# Side-chain swaps in a minibinder against a bacterial polyketide cyclase family protein

The binder covered a hydrophobic patch, bordered by arginines, where strands, loops and a helix meet on a bacterial protein of the polyketide cyclase / dehydrase and lipid transport family.

Target sequence: MSKQLSAHVGIAATPERVWEVLTDLAAYPEWNPFIVRAEGAVGPGRRLTLTMQPVGGRAMTMRPRLIEVDAGRVLRWRGRLVMPGLMDAEHTFALQPQAGGTRLVQSETFRGILVPFVAASLDRSTLPAFAAMNEALKRRAEEPARTGAVAAGGTGSGTP

Starting minibinder, 63 residues: KLSRKKRKAFRKFKKAVGKLVRADMRRISREGYSDDEREELFSERIQFFQFIVDEYRKRLEAQ

Folding the sequences together gives this model.
Amino acid sequence: MSKQLSAHVGIAATPERVWEVLTDLAAYPEWNPFIVRAEGAVGPGRRLTLTMQPVGGRAMTMRPRLIEVDAGRVLRWRGRLVMPGLMDAEHTFALQPQAGGTRLVQSETFRGILVPFVAASLDRSTLPAFAAMNEALKRRAEEPARTGAVAAGGTGSGTP
Amino acid sequence: KLSRKKRKAFRKFKKAVGKLVRADMRRISREGYSDDEREELFSERIQFFQFIVDEYRKRLEAQ
Repeated sequence: MSKQLSAHVGIAATPERVWEVLTDLAAYPEWNPFIVRAEGAVGPGRRLTLTMQPVGGRAMTMRPRLIEVDAGRVLRWRGRLVMPGLMDAEHTFALQPQAGGTRLVQSETFRGILVPFVAASLDRSTLPAFAAMNEALKRRAEEPARTGAVAAGGTGSGTP
Repeated sequence: KLSRKKRKAFRKFKKAVGKLVRADMRRISREGYSDDEREELFSERIQFFQFIVDEYRKRLEAQ
């Protein structure tokens, strides 16, 4: 039993700049409406501590393990929500060079016997949170060098 | 507000998932985790239990 969510956005910035924003975990509270706090070292096999806020849902703190860190291309982590087979999740950020910048794809695959019981909630609460994060990441990555500009981050005018 | 049938289904689901979560917590207690690691793993199970039960309740309410 599996479910995949996927959301994408075009960003007018290089993959290297997008990667810089994506991996600056300490800055997440400044801009990220979905992963409102992130801690840990970015490297393969490292465990992160993430606080995730679905749209209209309960915030959850998770401690996934990074399984792929390919600078400027892929950031992927995996978490097990209970024992094996009940509900596992693999979260991926893929950066693809394109004309005018970067295409960011944020996706997650959920597997396990409990997936059918939450599938509608994932579509309703989690998928919109991916989209909101993608737009916020786009805005931050596209900011000019900070020469007096107010920091964008999670205080952006369009935040729900 | 849930009907009588839906409340019965909810309680049955909550009991079944609760049994699985408690079994997993017992397994964690038998493994050689440090006290700090064990507390984190328990917290994750409790958060998950609340999450899945709440989402099932929402699913039943939306029918």

The binder's second helix made most of the contacts, setting F48 and I52 against the patch and pairing acidic residues with target R58 and R63. Its first helix reached target V82, L86 and F117. All structures and binding effects described here, however plausible, were computed rather than measured.

## F48Y and I52K

Swapping in F48Y and I52K was predicted to be deleterious relative to the starting design. F48 had nestled among target L81, V82, M87 and L114, with I52 against target L114 and V118. The candidate could not be placed reliably, perhaps because a hydroxyl and a charge suited this oily surface poorly.

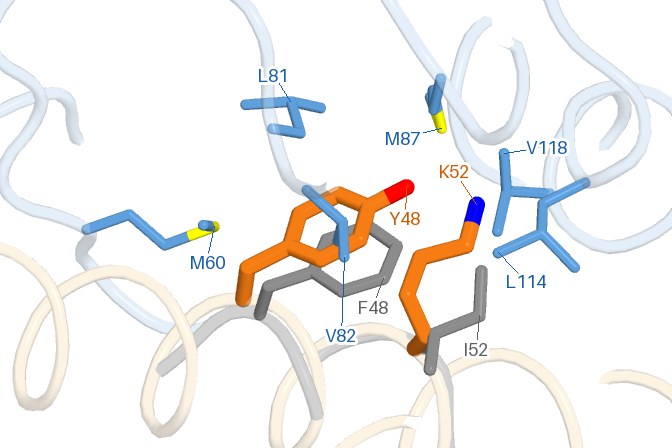
F48Y and I52K laid onto the earlier pose, with old side chains gray, new ones orange and target residues, including V82, M87 and L114, blue. The close-ups each come from a single predicted structure, whose polar contacts are dashed; the text goes by what most predictions agree on, which may be fewer bonds.

## I52W and Y56M

The prediction for I52W with Y56M was deleterious, and no dependable binding mode emerged. Tryptophan may have been too bulky beside target L114 and V118, while methionine removed the ring that had rested on target F117.

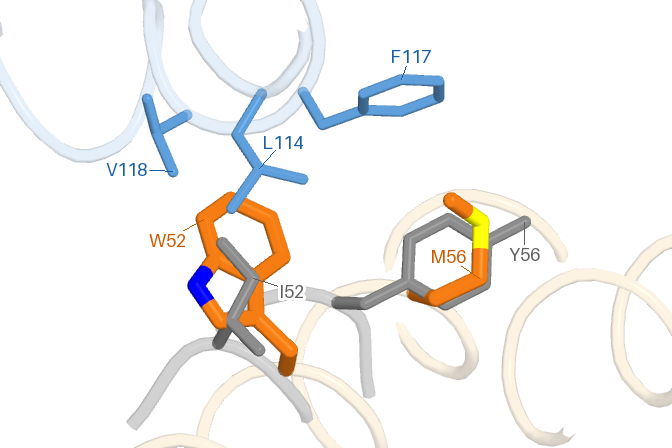
I52W and Y56M beside target L114, F117 and V118.

## F13A and Q47E

Together, F13A and Q47E were predicted to be deleterious. F13 had leaned on target F117, and Q47 had hydrogen-bonded to the backbone of target T61. Alanine offers little surface and glutamate lacks glutamine's hydrogen-bond donor, but with the candidate's placement uncertain, neither explanation could be confirmed.

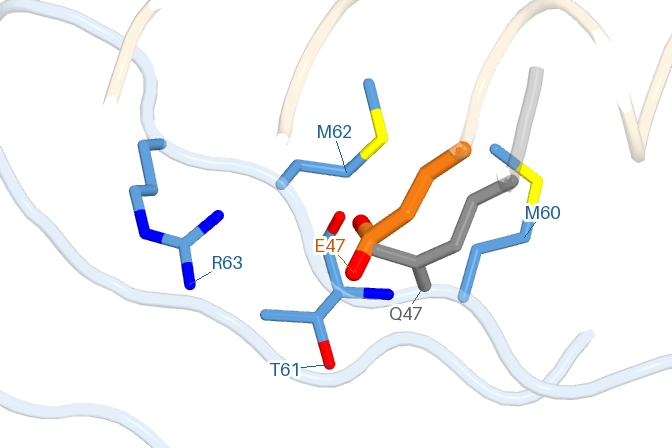
Q47E alongside target M60, T61, M62 and R63.

## D24F, E40I and E55D

A candidate carrying D24F, E40I and E55D was predicted to be deleterious. The original residues had respectively touched target V82, formed a salt bridge with target R63 and hydrogen-bonded to target S121. Isoleucine cannot form that bridge, a possible cost, although the new contacts were unresolved.

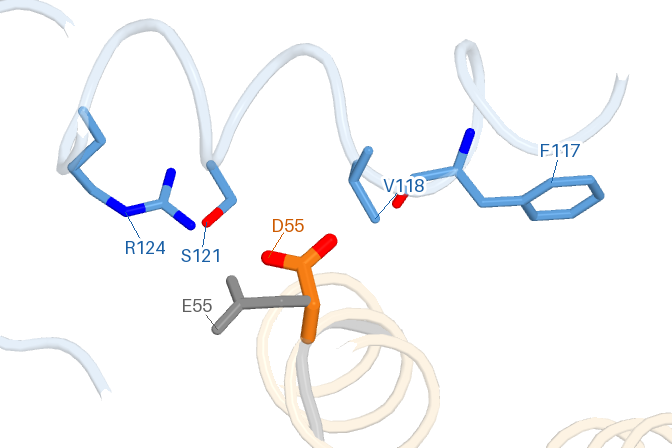
E55D laid onto the earlier pose, near target V118, S121 and R124.

## E44A and E55D

Pairing E44A with E55D had a deleterious predicted effect. Alanine removed a salt-bridge partner of target R63, and aspartate shortened the side chain that had reached target V118 and S121. Either could explain why no trustworthy arrangement was found.

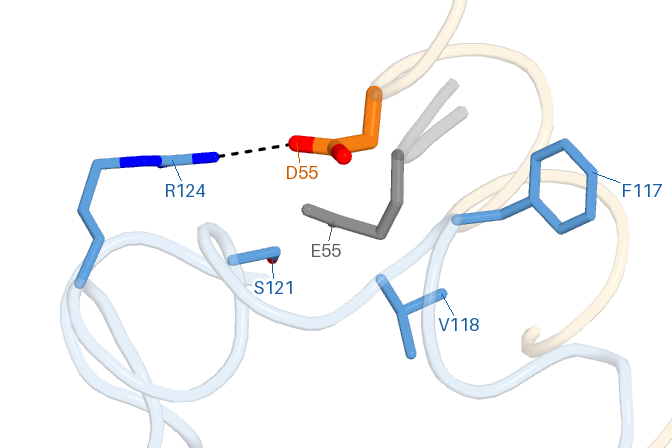
E55D with target F117, V118, S121 and R124.

## Q47K and F48Y

The swaps Q47K and F48Y were predicted to be deleterious, leaving the starting design as the current lead. The binding mode was uncertain. Lysine might have been unwelcome near the arginines flanking target T61, or tyrosine's hydroxyl costly to bury in the hydrophobic site of F48.

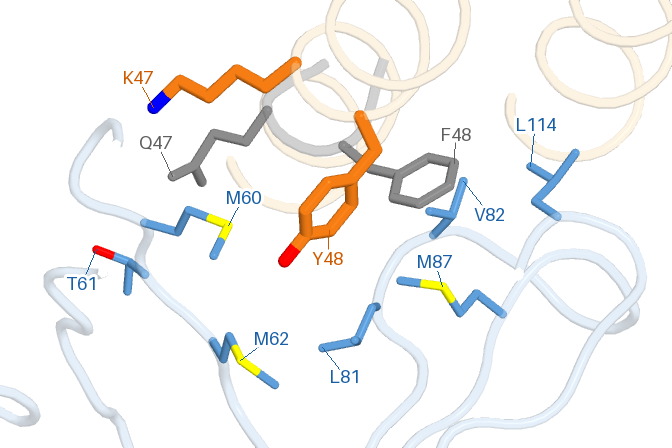
F48Y and Q47K near target M60, T61, L81, V82 and M87.

## L41R and R45H

L41R and R45H, both on the second helix, were predicted to be beneficial. H45 settled against target V82, which R45 had only grazed. L41 had lacked a steady partner, and R41 now lay near target R80, a like-charge pairing unlikely to help by itself. Elsewhere, binder E44 gained a salt bridge with target R80, I52 reached target M87, and E55 added a backbone hydrogen bond with target S121. A better overall fit may have outweighed the repulsion, and both swaps were carried forward.

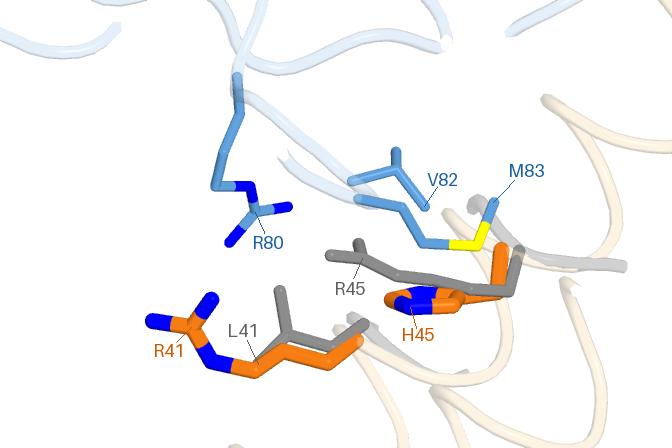
R45H and L41R beside target R80, V82 and M83.

## V17I, R41E and E55K

Adding V17I, R41E and E55K to the current lead was predicted to be strongly deleterious, and yielded no reliable complex. V17 had only brushed target L114, and R41E should have eased repulsion from target R80. Suspicion therefore fell, without proof, on reversing the charge of E55, which had hydrogen-bonded to target S121 and S125.

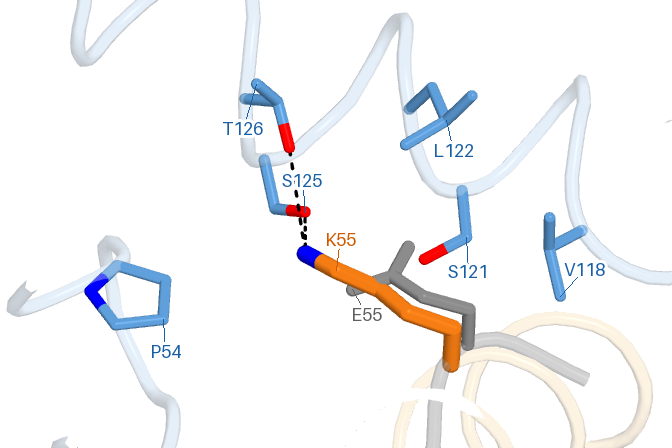
E55K among target V118, S121, L122 and S125.

## A16W, R27W and F51Y

The combination of A16W, R27W and F51Y was predicted to be strongly beneficial. Two first-helix positions without steady contacts joined the interface: W16 lay against target L114 and F117, and W27 against target R80, M83 and P84. Whereas F51 had rested on target M60, Y51 met target V118 and hydrogen-bonded to target S121.

The binder also shifted. Its A23 and D24 engaged target M83, R41 moved from target R80 toward R63, and E44 lost its bridge to target R80. The broad indole rings probably buried more hydrophobic surface, though no swap could be credited alone. All three entered the current lead.

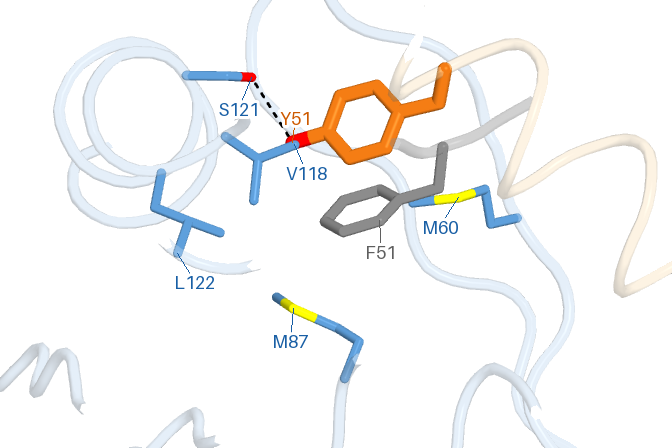
F51Y with target M60, M87, V118, S121 and L122.

## Q47I and I52V

A beneficial effect was predicted for Q47I with I52V. Q47 no longer had a steady partner, whereas I47 lay against target R58, whose side chain has a nonpolar stem. The smaller V52 kept target L114 but gave up V118, and binder L20 gained contact with target L114, suggesting a snugger fit. Both swaps were retained.

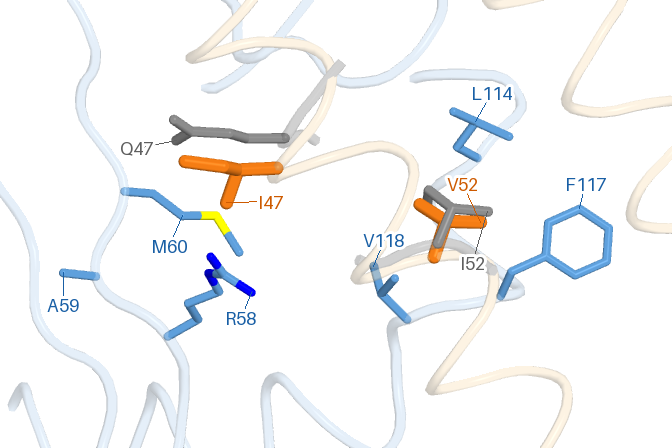
I52V and Q47I near target R58, M60, L114 and V118.

## A9E and F10L

A9E with F10L was predicted to be neutral. Neither first-helix position made steady contact with the target before or after, which probably explained the indifference. The current lead was kept.

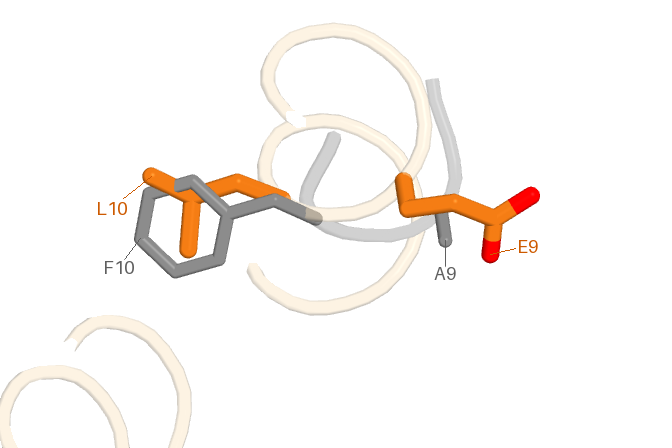
A9E and F10L, with no target residue close enough to draw.

## R41I and I47L

For R41I and I47L, the predicted effect was neutral, and neither was adopted. I41 only skimmed target R63, giving up arginine's packing along with its repulsion, while L47 touched target R58 more lightly than I47 had. Small gains and losses may have cancelled.

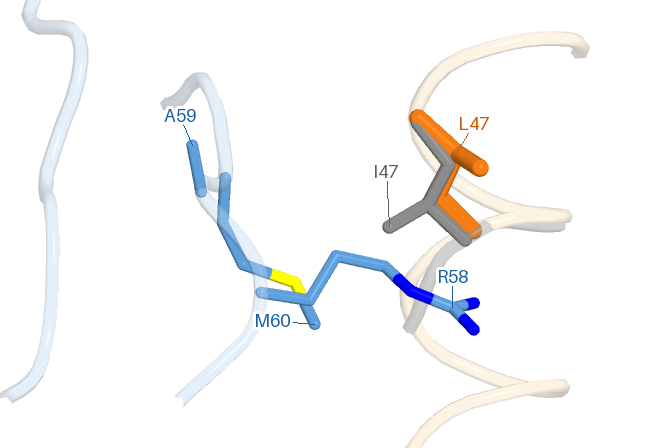
I47L beside target R58, A59 and M60.

## E40A, E44K and I47V

The candidate with E40A, E44K and I47V was predicted to be deleterious. Both salt bridges to target R63 disappeared, V47 scarcely reached target R58, and binder F48 and Y51 left target M60. New hydrogen bonds from K44 and H45 to the target backbone, at T61 and L81 respectively, apparently did not compensate.

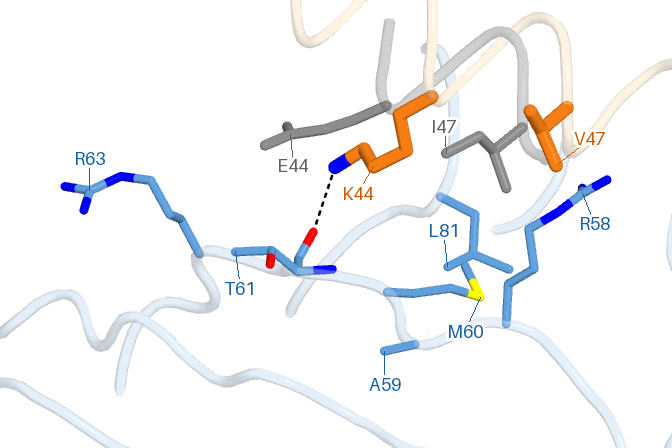
E44K and I47V along target R58, M60, T61 and R63.

## E44D, Y51H and E55D

E44D, Y51H and E55D were together predicted to be strongly deleterious. D44 still paired with target R63, but H51 lay against target R58 and M60, losing tyrosine's contacts with target V118 and S121. D55 hydrogen-bonded to that serine yet lacked the salt bridge that E55 made to target R124 in the current lead. The shorter side chains seemingly held the target's helix less well.

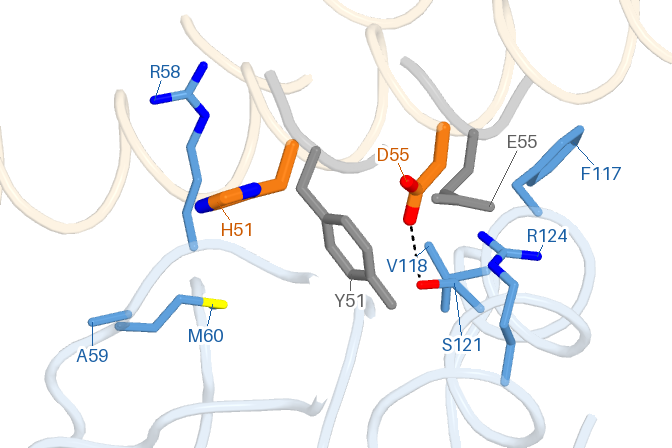
Y51H and E55D with target R58, M60, S121 and R124.

## A23W and D24L

Introducing A23W and D24L was predicted to be strongly deleterious. Both original residues had touched target M83, and D24 had hydrogen-bonded to its backbone, which a leucine side chain cannot do. Tryptophan may also have crowded the loop, but the candidate's position was too uncertain to tell.

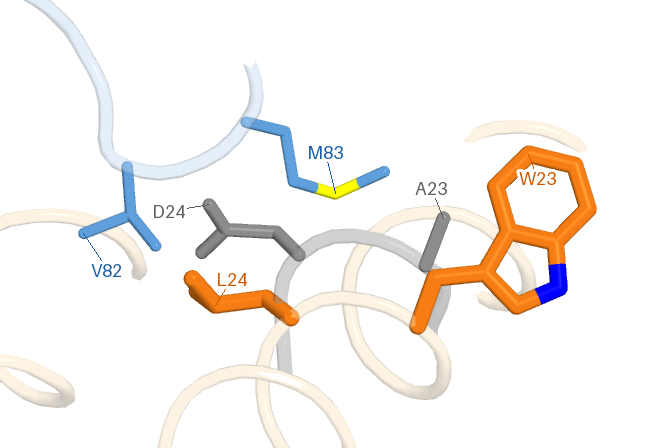
D24L and A23W beside target V82 and M83.

## F13V and R41S

F13V combined with R41S was predicted to be deleterious. V13 still touched target F117, but S41 lost contact with target R63, and binder L20 left target L114. Reduced packing may have been responsible, despite new contacts from binder H45 to the backbone of target L81 and from V52 to target F117.

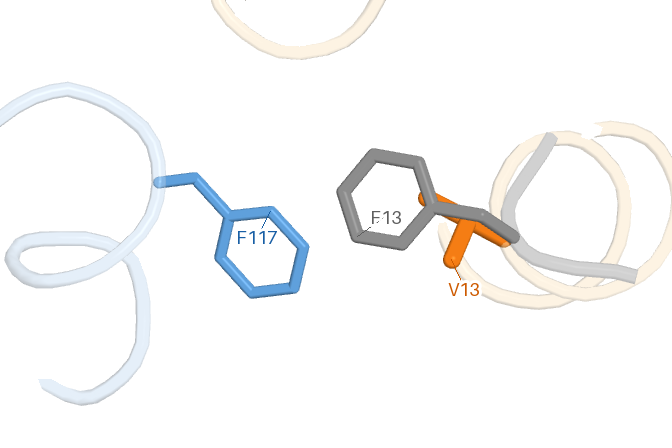
F13V next to target F117.

## D24V, R41N and K58R

A strongly deleterious effect was predicted for D24V, R41N and K58R. V24 stayed against target M83 but lost the backbone hydrogen bond. N41 met target V82, and binder R58 pressed against the like-charged target R124. Binder F48 also traded target M60 and V82 for L114. The missing hydrogen bond was a plausible contributor, as every candidate replacing D24 fared worse, though always alongside other swaps.

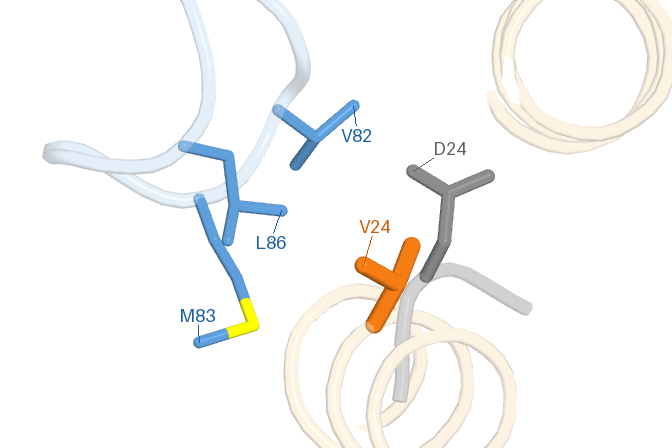
D24V near target V82, M83 and L86.

## E44Q and E55F

The pair E44Q and E55F was predicted to be strongly deleterious. Q44 hydrogen-bonded to the backbone of target T61 instead of pairing with target R63, and F55 lay on target F117, forfeiting the bridge to target R124. Binder F48 and Y51 also lost target M60. The new contacts appeared to be poor substitutes for the two charge pairs.

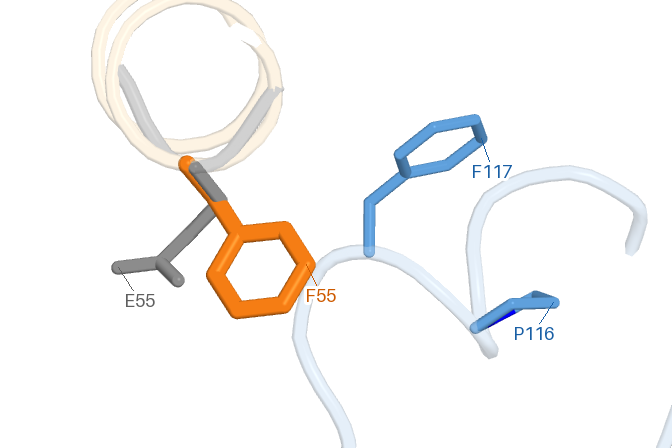
E55F near target P116 and F117, with the old binder laid onto the new pose.

## The design carrying A16W, R27W, L41R, R45H, Q47I, F51Y and I52V

The best design was the lead established by Q47I and I52V. It was predicted to bind far better than the starting design, through a confidently modelled interface.

Its sequence: KLSRKKRKAFRKFKKWVGKLVRADMRWISREGYSDDEREERFSEHIIFFQYVVDEYRKRLEAQ

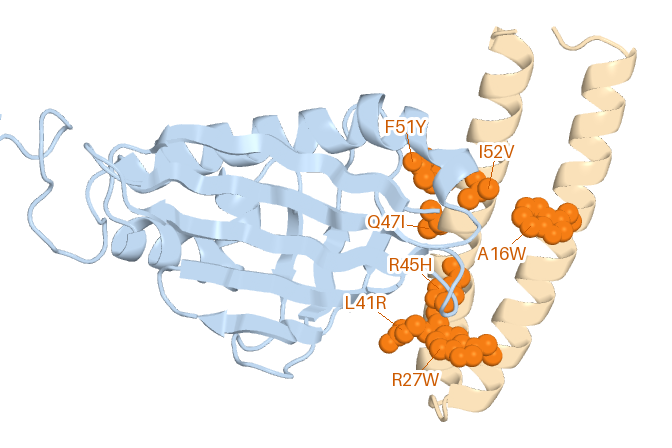
The whole final complex, with the target pale blue, the binder pale orange and side chains that differ from the start as orange spheres.

The predictions favored a hydrophobic centre on the binder's second helix: F48 against target M60, L81, V82 and M87, F49 and a compact V52 against target L114, and I47 and H45 beside target R58 and V82. Aromatic side chains extended it, with F13, W16 and Y56 around target F117, W27 on target M83 and P84, and Y51 hydrogen-bonding to target S121.

At the rim, they favored acidic binder residues: E40 and E44 for target R63, E55 for target R124, and D24 for the backbone of target M83. Binder positions 9 and 10 appeared tolerant. Because swaps always came in groups, individual preferences remained inferences, but the predictions argued against removing or shortening those acids, shrinking F13, adding a hydroxyl at 48, placing charge at 52, or adding bulk at 23 or 52.